# Minibinder mutations at the Fic interface

The target was the cell filamentation protein Fic from Pseudomonadota, possibly a single domain of it: MLDAVENTSVWTCRKIKAIVGLMEETINNVKAKLPKVYSRELIELLFVQPYCRIVNLVDEGIAKRQTASEYLKKLVSENILKEIEVGREKIYINIRFCEPKKLQDVKLS

The starting design was a 68-residue minibinder: MSARFAFFLLNLRLMDAAERYSRRGVRAHSRRVVRRFLRFVRRNGIRFSRRDRREMRFNHRIFLILVQ

The predicted pose of the binder on its target:
């Protein structure tokens, strides 16, 4: 059952459709390039929010910490994610999700 | 509605704000988006654990870094 949408369902549906399209493209890309990393749960997690951390993968039961780190590094190597550091945290940006023209990438030295 | 789906909807609203507002405006607007989201969660009885609240606060902090 679809959960309630607070406001205009047309706007929400259009945004969801756009994200689903990006997610399907990412699914195909990861299946082809990183089949051992691929799971639907992992790709879905990448599209809940514009970034993720190792702990997000662990908490969703996708992998234990060491393996989750390896998966994220491989996704970075294929240019699906971009790694940045915020304070002491490593953050993995979903490049395709963050491509709106007004959202700027942040690089911290 | 699940907390995960509600969180996804929050992020859609934040990304929309980033597309619509200038750097000065997006900060203030994003706070309003979060406040409206929290009221929505309360009014609709959505279970939003202490862990979910921590993740939301971190998500908002990262959003603010990404836009400015």
């Amino acid at each position: 059952m679809l959960d309630a949408v607070e406001n205009t369902s047309v706007w929400t549906c259009r945004k969801i459709k756009a994200i689903v399209g990006l997610m399907e493209e990412t699914i195909n890309n990861v299946k082809a390039k990183l089949p051992k990393v691929y799971s639907r749960e992992l790709i879905e997690l990448l599209f809940v929010q514009p970034y993720c951390r190792i702990v997000n993968l662990v908490d969703e039961g996708i992998a234990k910490r060491q393996t989750a780190s390896e998966y994220l590094k491989k996704l970075v190597s294929e240019n699906i994610l971009k790694e940045i550091e915020v304070g002491r945290e490593k953050i993995y940006i979903n490049i395709r999700f963050c491509e709106p023209k007004k959202l700027q990438d942040v690089k911290l030295s | 509605m699940s907390a995960r789906f509600a969180f996804f909807l929050l992020n859609l609203r934040l990304m929309d704000a980033a597309e619509r507002y200038s750097r000065r405006g997006v900060r203030a607007h994003s706070r309003r988006v979060v406040r409206r989201f929290l009221r929505f969660v309360r009014r609709n009885g959505i279970r939003f654990s202490r862990r979910d609240r921590r993740e939301m606060r971190f998500n908002h902090r990262i959003f603010l870094i990404l836009v400015q």

The site on Fic comprised a helical face bearing W11, K15, I16 and I19, a stretch from F47 to E60 that included the Q49, P50 and Y51 loop, and strands carrying V86 and I91. The binder met it with helices 1 and 3. All structures and binding outcomes here were predicted, and none was measured.

Each round mutated the template, meaning the best design so far. Below, target residues are labelled Fic, and all others belong to the binder.

## Helix 1 on the helical face

In round 1, N11D/M15A/R23F ranked far worse. N11 had hydrogen-bonded to the Fic V48 backbone, M15 had rested on Fic P50 and L103, and loop residue R23 had grazed Fic Q104. The mutant could not be placed reliably. Burying a charge or removing methionine packing could each have been responsible.

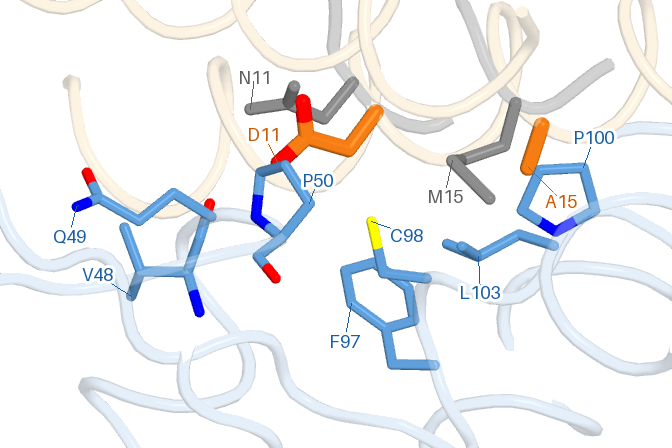
N11D and M15A, with old side chains gray, new ones orange, and Fic residues including V48, P50 and L103 blue. Here and below, any dashes link polar atoms that lie close in one sampled model; only those that persist from model to model count as bonds in the text.

L12F, in round 2, was predicted to bind more weakly. The leucine had lain against Fic K15, and no dependable pose emerged with phenylalanine. A rigid ring may have been too bulky for that spot.

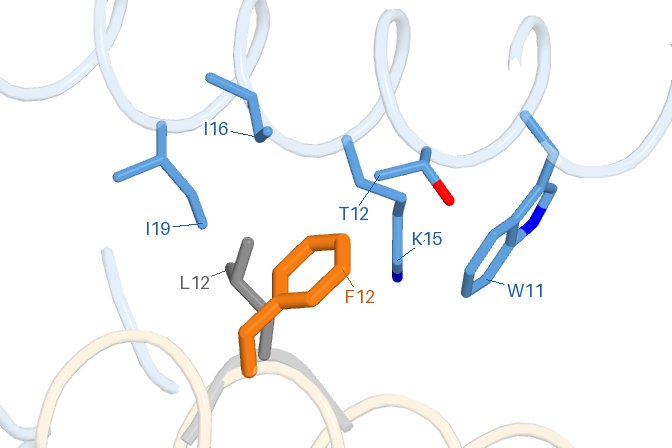
L12F with Fic K15, I16 and I19.

Round 3 made F8Y, a poorer predicted binder. F8 had sat against Fic I16, I19 and V48. The mutant's placement was uncertain, but this nonpolar patch probably offered the added hydroxyl no partner. The starting design remained the template.

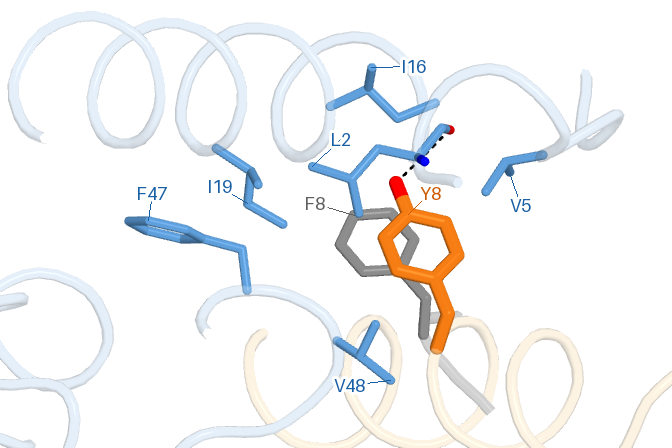
F8Y with Fic I16, I19, F47 and V48.

## Helix 2 and the rim

R43Q left the ranking about the same in round 4. Neither side chain made lasting contact with Fic from this helix 2 position. The pose shifted and M15 left Fic L103, at no evident cost, and the mutation was not kept.

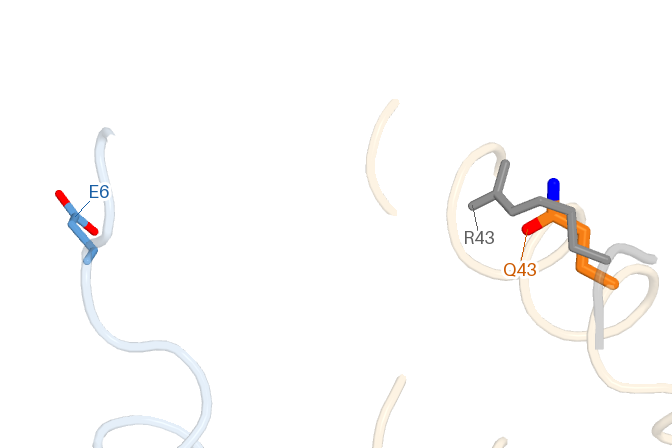
R43Q with Fic E6.

The predicted effect of M1R/F40L/V67A in round 5 was negative. M1 had no regular partner, F40 on helix 2 had only brushed Fic E6, and V67 on helix 3 had leaned on Fic L103. Without a trustworthy pose, these sparse contacts did not explain the loss.

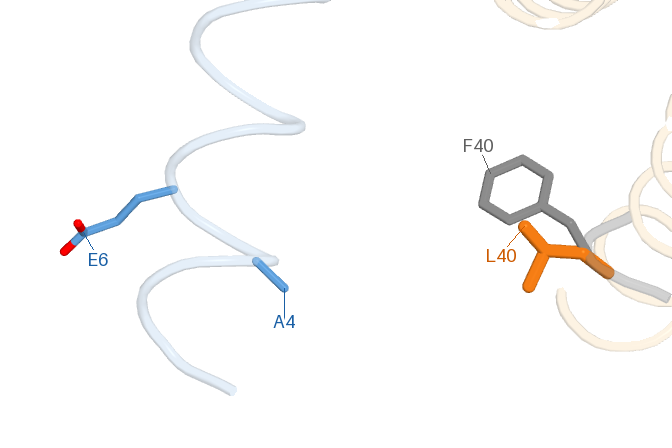
F40L with Fic A4 and E6.

Round 6 tried R43K, which ranked level with the template and was not adopted. Lysine preserved the charge and likewise formed no stable contact. Elsewhere, E55 exchanged a hydrogen bond to Fic N56 for one to Fic Y51.

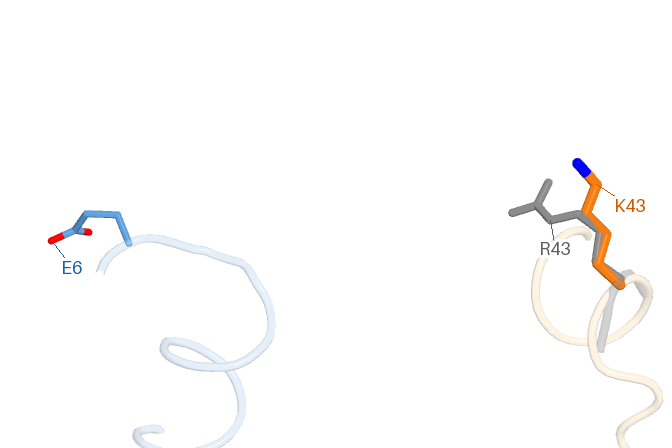
R43K with Fic E6.

## Around the central Fic loop and its flanks

M15P/R36D/E55Q was predicted to bind much more weakly in round 7. M15 had covered Fic P50, while E55 on helix 3 had formed a salt bridge with Fic R53 and hydrogen bonds to Fic Q49 and N56. R36 on helix 2 lay outside the interface. No reliable pose remained. Proline may have disrupted helix 1, though its effect was not isolated.

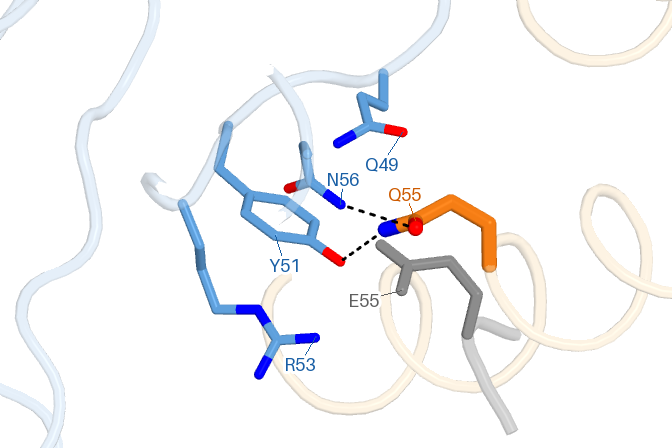
E55Q with Fic Q49, Y51, R53 and N56.

In round 8, F7I/A18S/M56F was a far poorer predicted binder. On helix 1, F7 had contacted Fic V48 and Q49, and A18 had met Fic L103. M56 on helix 3 had no steady partner. The mutant's position was unresolved, leaving lost packing and a disturbed binder fold both plausible.

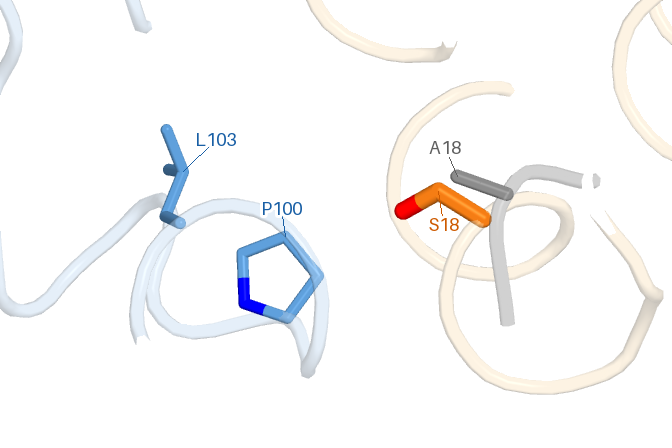
A18S with Fic P100 and L103.

The predicted effect of R23E in round 9 was neutral, and the template stayed unchanged. Reversing this loop charge removed a glancing contact with Fic Q104. M15 also left Fic L103, and the N59 backbone lost its hydrogen bond to Fic Y51, suggesting that these contacts were dispensable.

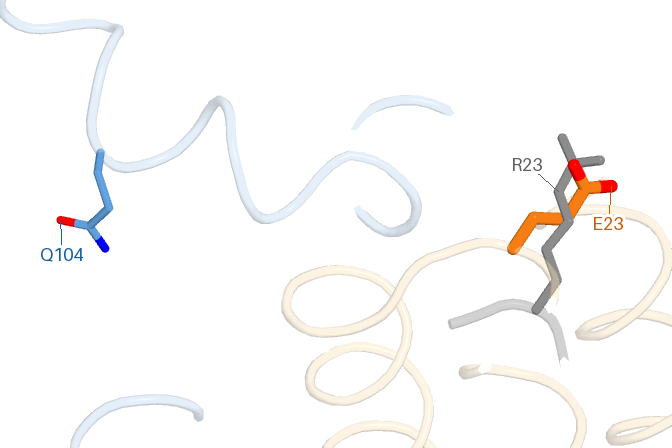
R23E with Fic Q104.

N59H ranked worse in round 10. From helix 3, the asparagine had both packed against and hydrogen-bonded to Fic Y51. Histidine gave no convincing pose, perhaps because its ring could not reproduce the small amide's bonding geometry.

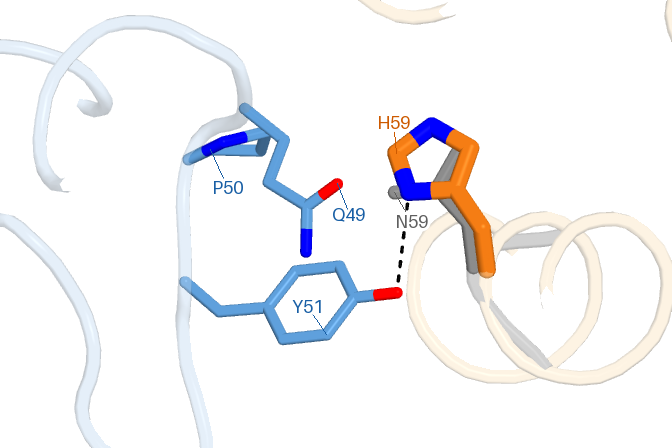
N59H with Fic Q49, P50 and Y51.

Round 11 combined M1I/N11W/L12D, which was expected to hurt binding. M1 had been free of steady contacts, but tryptophan removed the amide that bonded to the Fic V48 backbone, and aspartate replaced the leucine against Fic K15. The complex could not be modelled with confidence. Any attraction between aspartate and that lysine apparently failed to compensate.

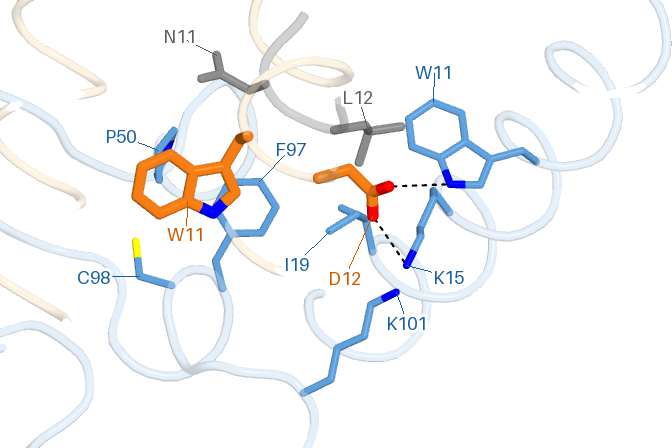
L12D and N11W with Fic K15, I19, P50 and F97.

R4S/F40I/N59Q ranked far worse in round 12. Serine gave up the helix 1 salt bridge to Fic E60, isoleucine replaced a ring that skimmed Fic E6, and glutamine lengthened the amide facing Fic Y51. No pose was dependable. A poor fit at position 59 would agree with N59H, but the mutations could not be separated.

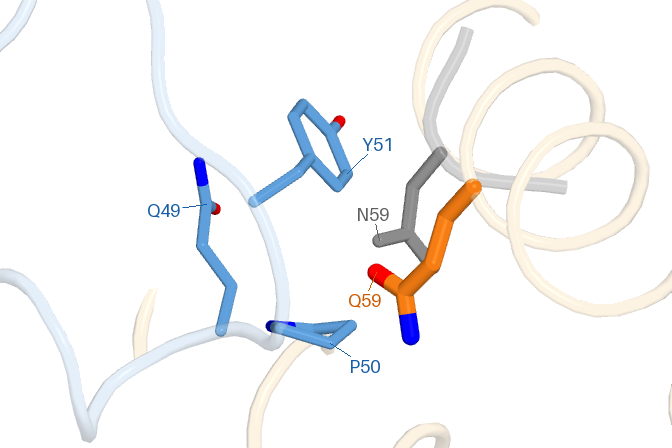
N59Q with Fic Q49, P50 and Y51.

## The contact faces of helices 1 and 3

In round 13, R4N was predicted to bind much more tightly, and it became the template. Asparagine stayed against Fic V48 but lost the salt bridge to Fic E60. The pose shifted, bringing F8, N11 and L12 onto Fic F97. Meanwhile F8 left Fic V48, N11 left Fic Q49, and the N59 backbone released Fic Y51. The shorter side chain may have let helix 1 settle into nonpolar packing worth more than the salt bridge.

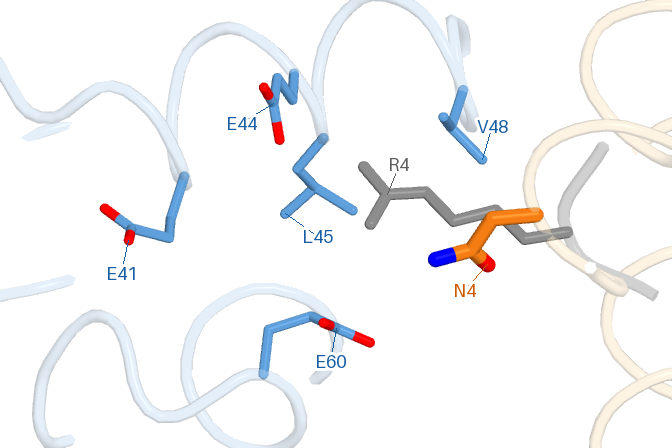
R4N with Fic E44, L45, V48 and E60.

F7L/E55N/I62M ranked better in round 14 and was carried forward. L7 packed against Fic V48, which F7 had by then only grazed. N55 rested on Fic Q49 without glutamate's hydrogen bonds or its salt bridge to Fic R53, and M62 retained Fic Y51, V86 and I91. Elsewhere, F8 reached Fic F47, N11 bonded to that residue's backbone, and M15 met Fic Y51, while F8 and L12 left Fic F97. Better seating of helix 1 may explain the gain, though no single mutation could be credited.

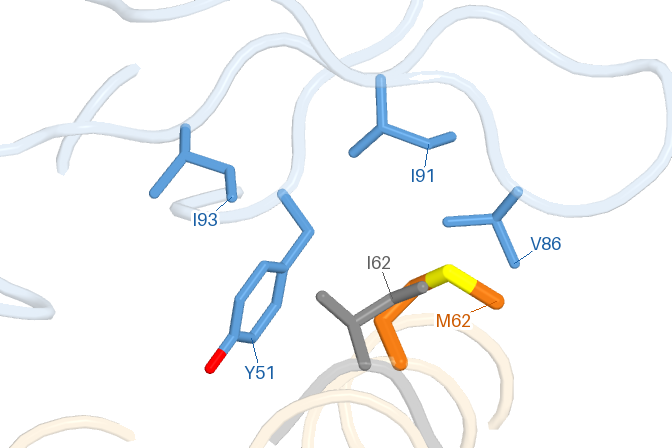
I62M with Fic Y51, V86, I91 and I93.

Round 15 introduced N4D/R13Y/E19Q, a poorer predicted binder that was dropped. D4 still touched Fic V48, and Y13 turned marginal contacts into packing on Fic W11 and a hydrogen bond to Fic T12. Q19 met Fic P100 but reduced the salt bridge with Fic K15 to a hydrogen bond. That exchange, or a negative charge at position 4 near Fic E60, may have outweighed the new contacts.

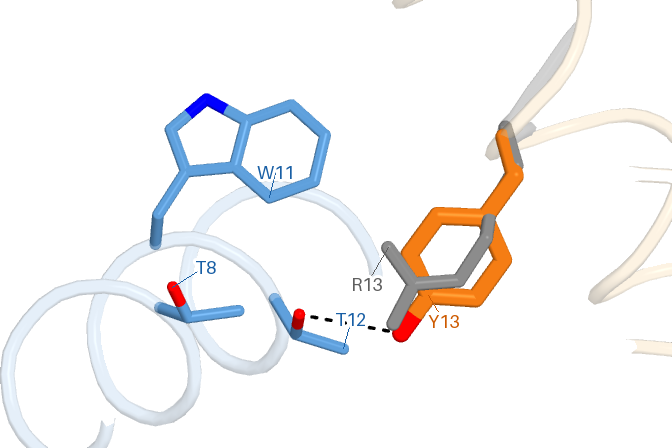
R13Y with Fic T8, W11 and T12.

The predicted effect of L12I/H29E/V67T in round 16 was positive, making it the template. I12 kept leucine's contacts with Fic K15, I16 and I19 and added Fic F97. Positions 29 on helix 2 and 67 on helix 3 had no steady partners before or after. F8 gained Fic V20, and N59 bonded to the Fic Y51 backbone. A snugger fit for isoleucine was a plausible cause, but it was not tested alone.

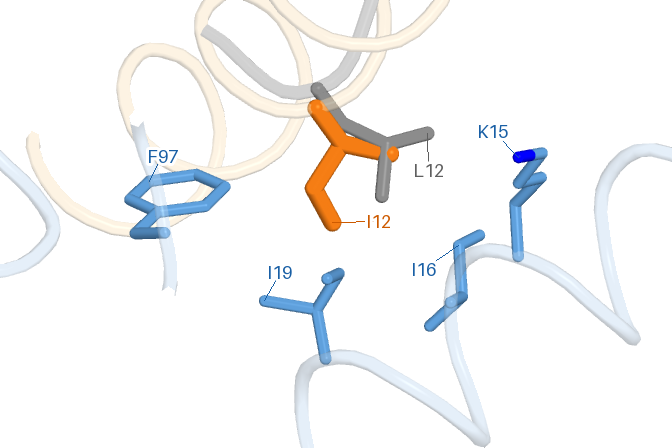
L12I with Fic K15, I16, I19 and F97.

L7F/I12Y/S22T was predicted to bind more weakly in round 17. F7 stayed on Fic V48 and loop position 22 remained out of contact, while Y12 held Fic K15 and I19 but lost Fic I16 and F97. The binder shifted, placing F5 on Fic I16 and moving F8 from Fic V20 to V48. N59 switched its hydrogen bond from the Fic Y51 backbone to that of Fic V48, and E19 lost its salt bridge. As with L12F, a ring at position 12 may have been too large.

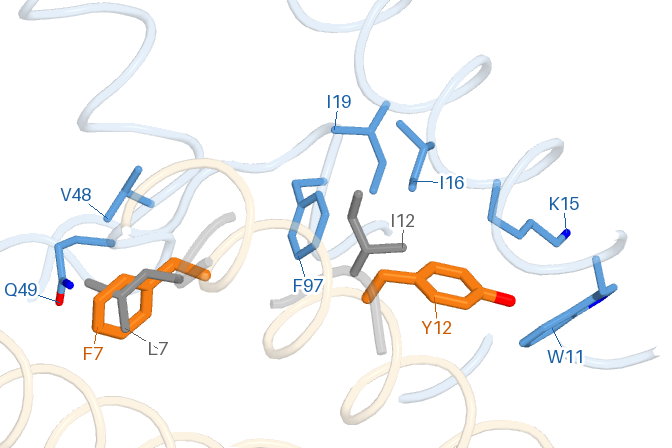
I12Y and L7F with Fic K15, I16, I19, V48 and F97.

In round 18, N59L ranked far worse. Leucine touched Fic Q49 and Y51, but left Fic P50 and could not hydrogen-bond to the Fic Y51 backbone. The pose moved, and although F58 gained Fic Y51 and L66 gained Fic I93, F8 lost Fic V20, I12 lost Fic F97, and N11 lost its bond to Fic F47. The asparagine probably helped hold both helices in register.

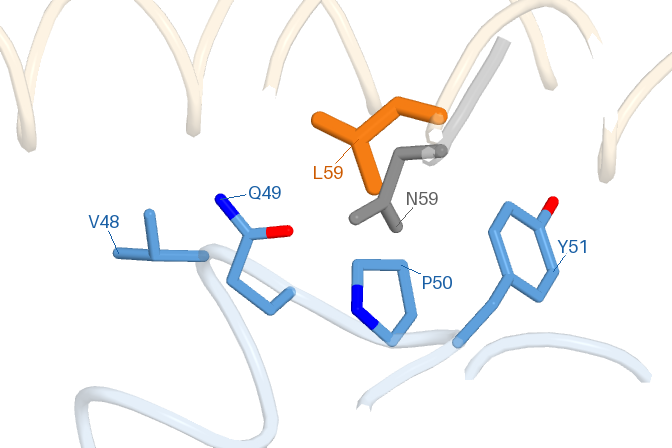
N59L with Fic V48, Q49, P50 and Y51.

## The whole interface

The best design came from round 16 and carried R4N/F7L/L12I/H29E/E55N/I62M/V67T. It ranked far better than the start, with a confidently predicted interface.

Its sequence was: MSANFALFLLNIRLMDAAERYSRRGVRAESRRVVRRFLRFVRRNGIRFSRRDRRNMRFNHRMFLILTQ

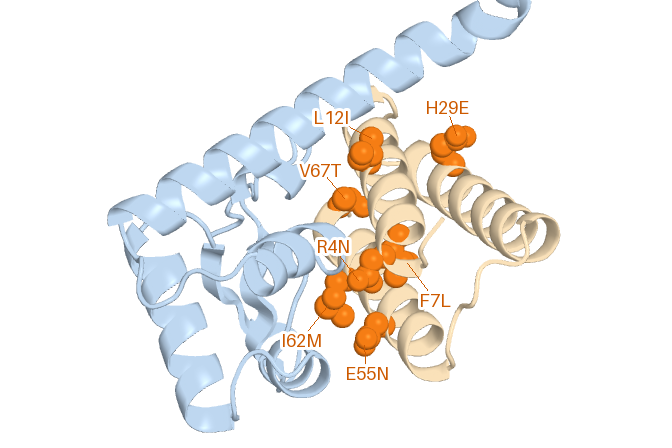
The final complex, with Fic pale blue, the binder pale orange, and side chains that differ from the start as orange spheres.

The predictions favored small amides bonded to the Fic backbone and surrounded by nonpolar packing. N59, facing Fic Y51, was the clearest case, since histidine and leucine each ranked lower alone. N11 played a similar part at Fic F47 and V48, though it was replaced only in combinations.

On helix 1, they favored asparagine over arginine at position 4, phenylalanine over tyrosine at 8 against Fic I19, V20 and F47, and an aliphatic residue at 12 between Fic I16, I19 and F97. L7 on Fic V48, M15 on Fic P50 and Y51, and the E19 salt bridge to Fic K15 had less direct support. On helix 3, F58, M62, F63, I65 and L66 formed a hydrophobic cover over Fic Y51 and the strands, although none was tested singly.

The changes tried alone at 23 and 43 made little predicted difference, and the salt bridges to Fic E60 and R53 appeared expendable. The predictions argued for avoiding rings at 12, a hydroxyl on F8 and replacement of N59, and, more tentatively, for leaving N11 and M15 intact.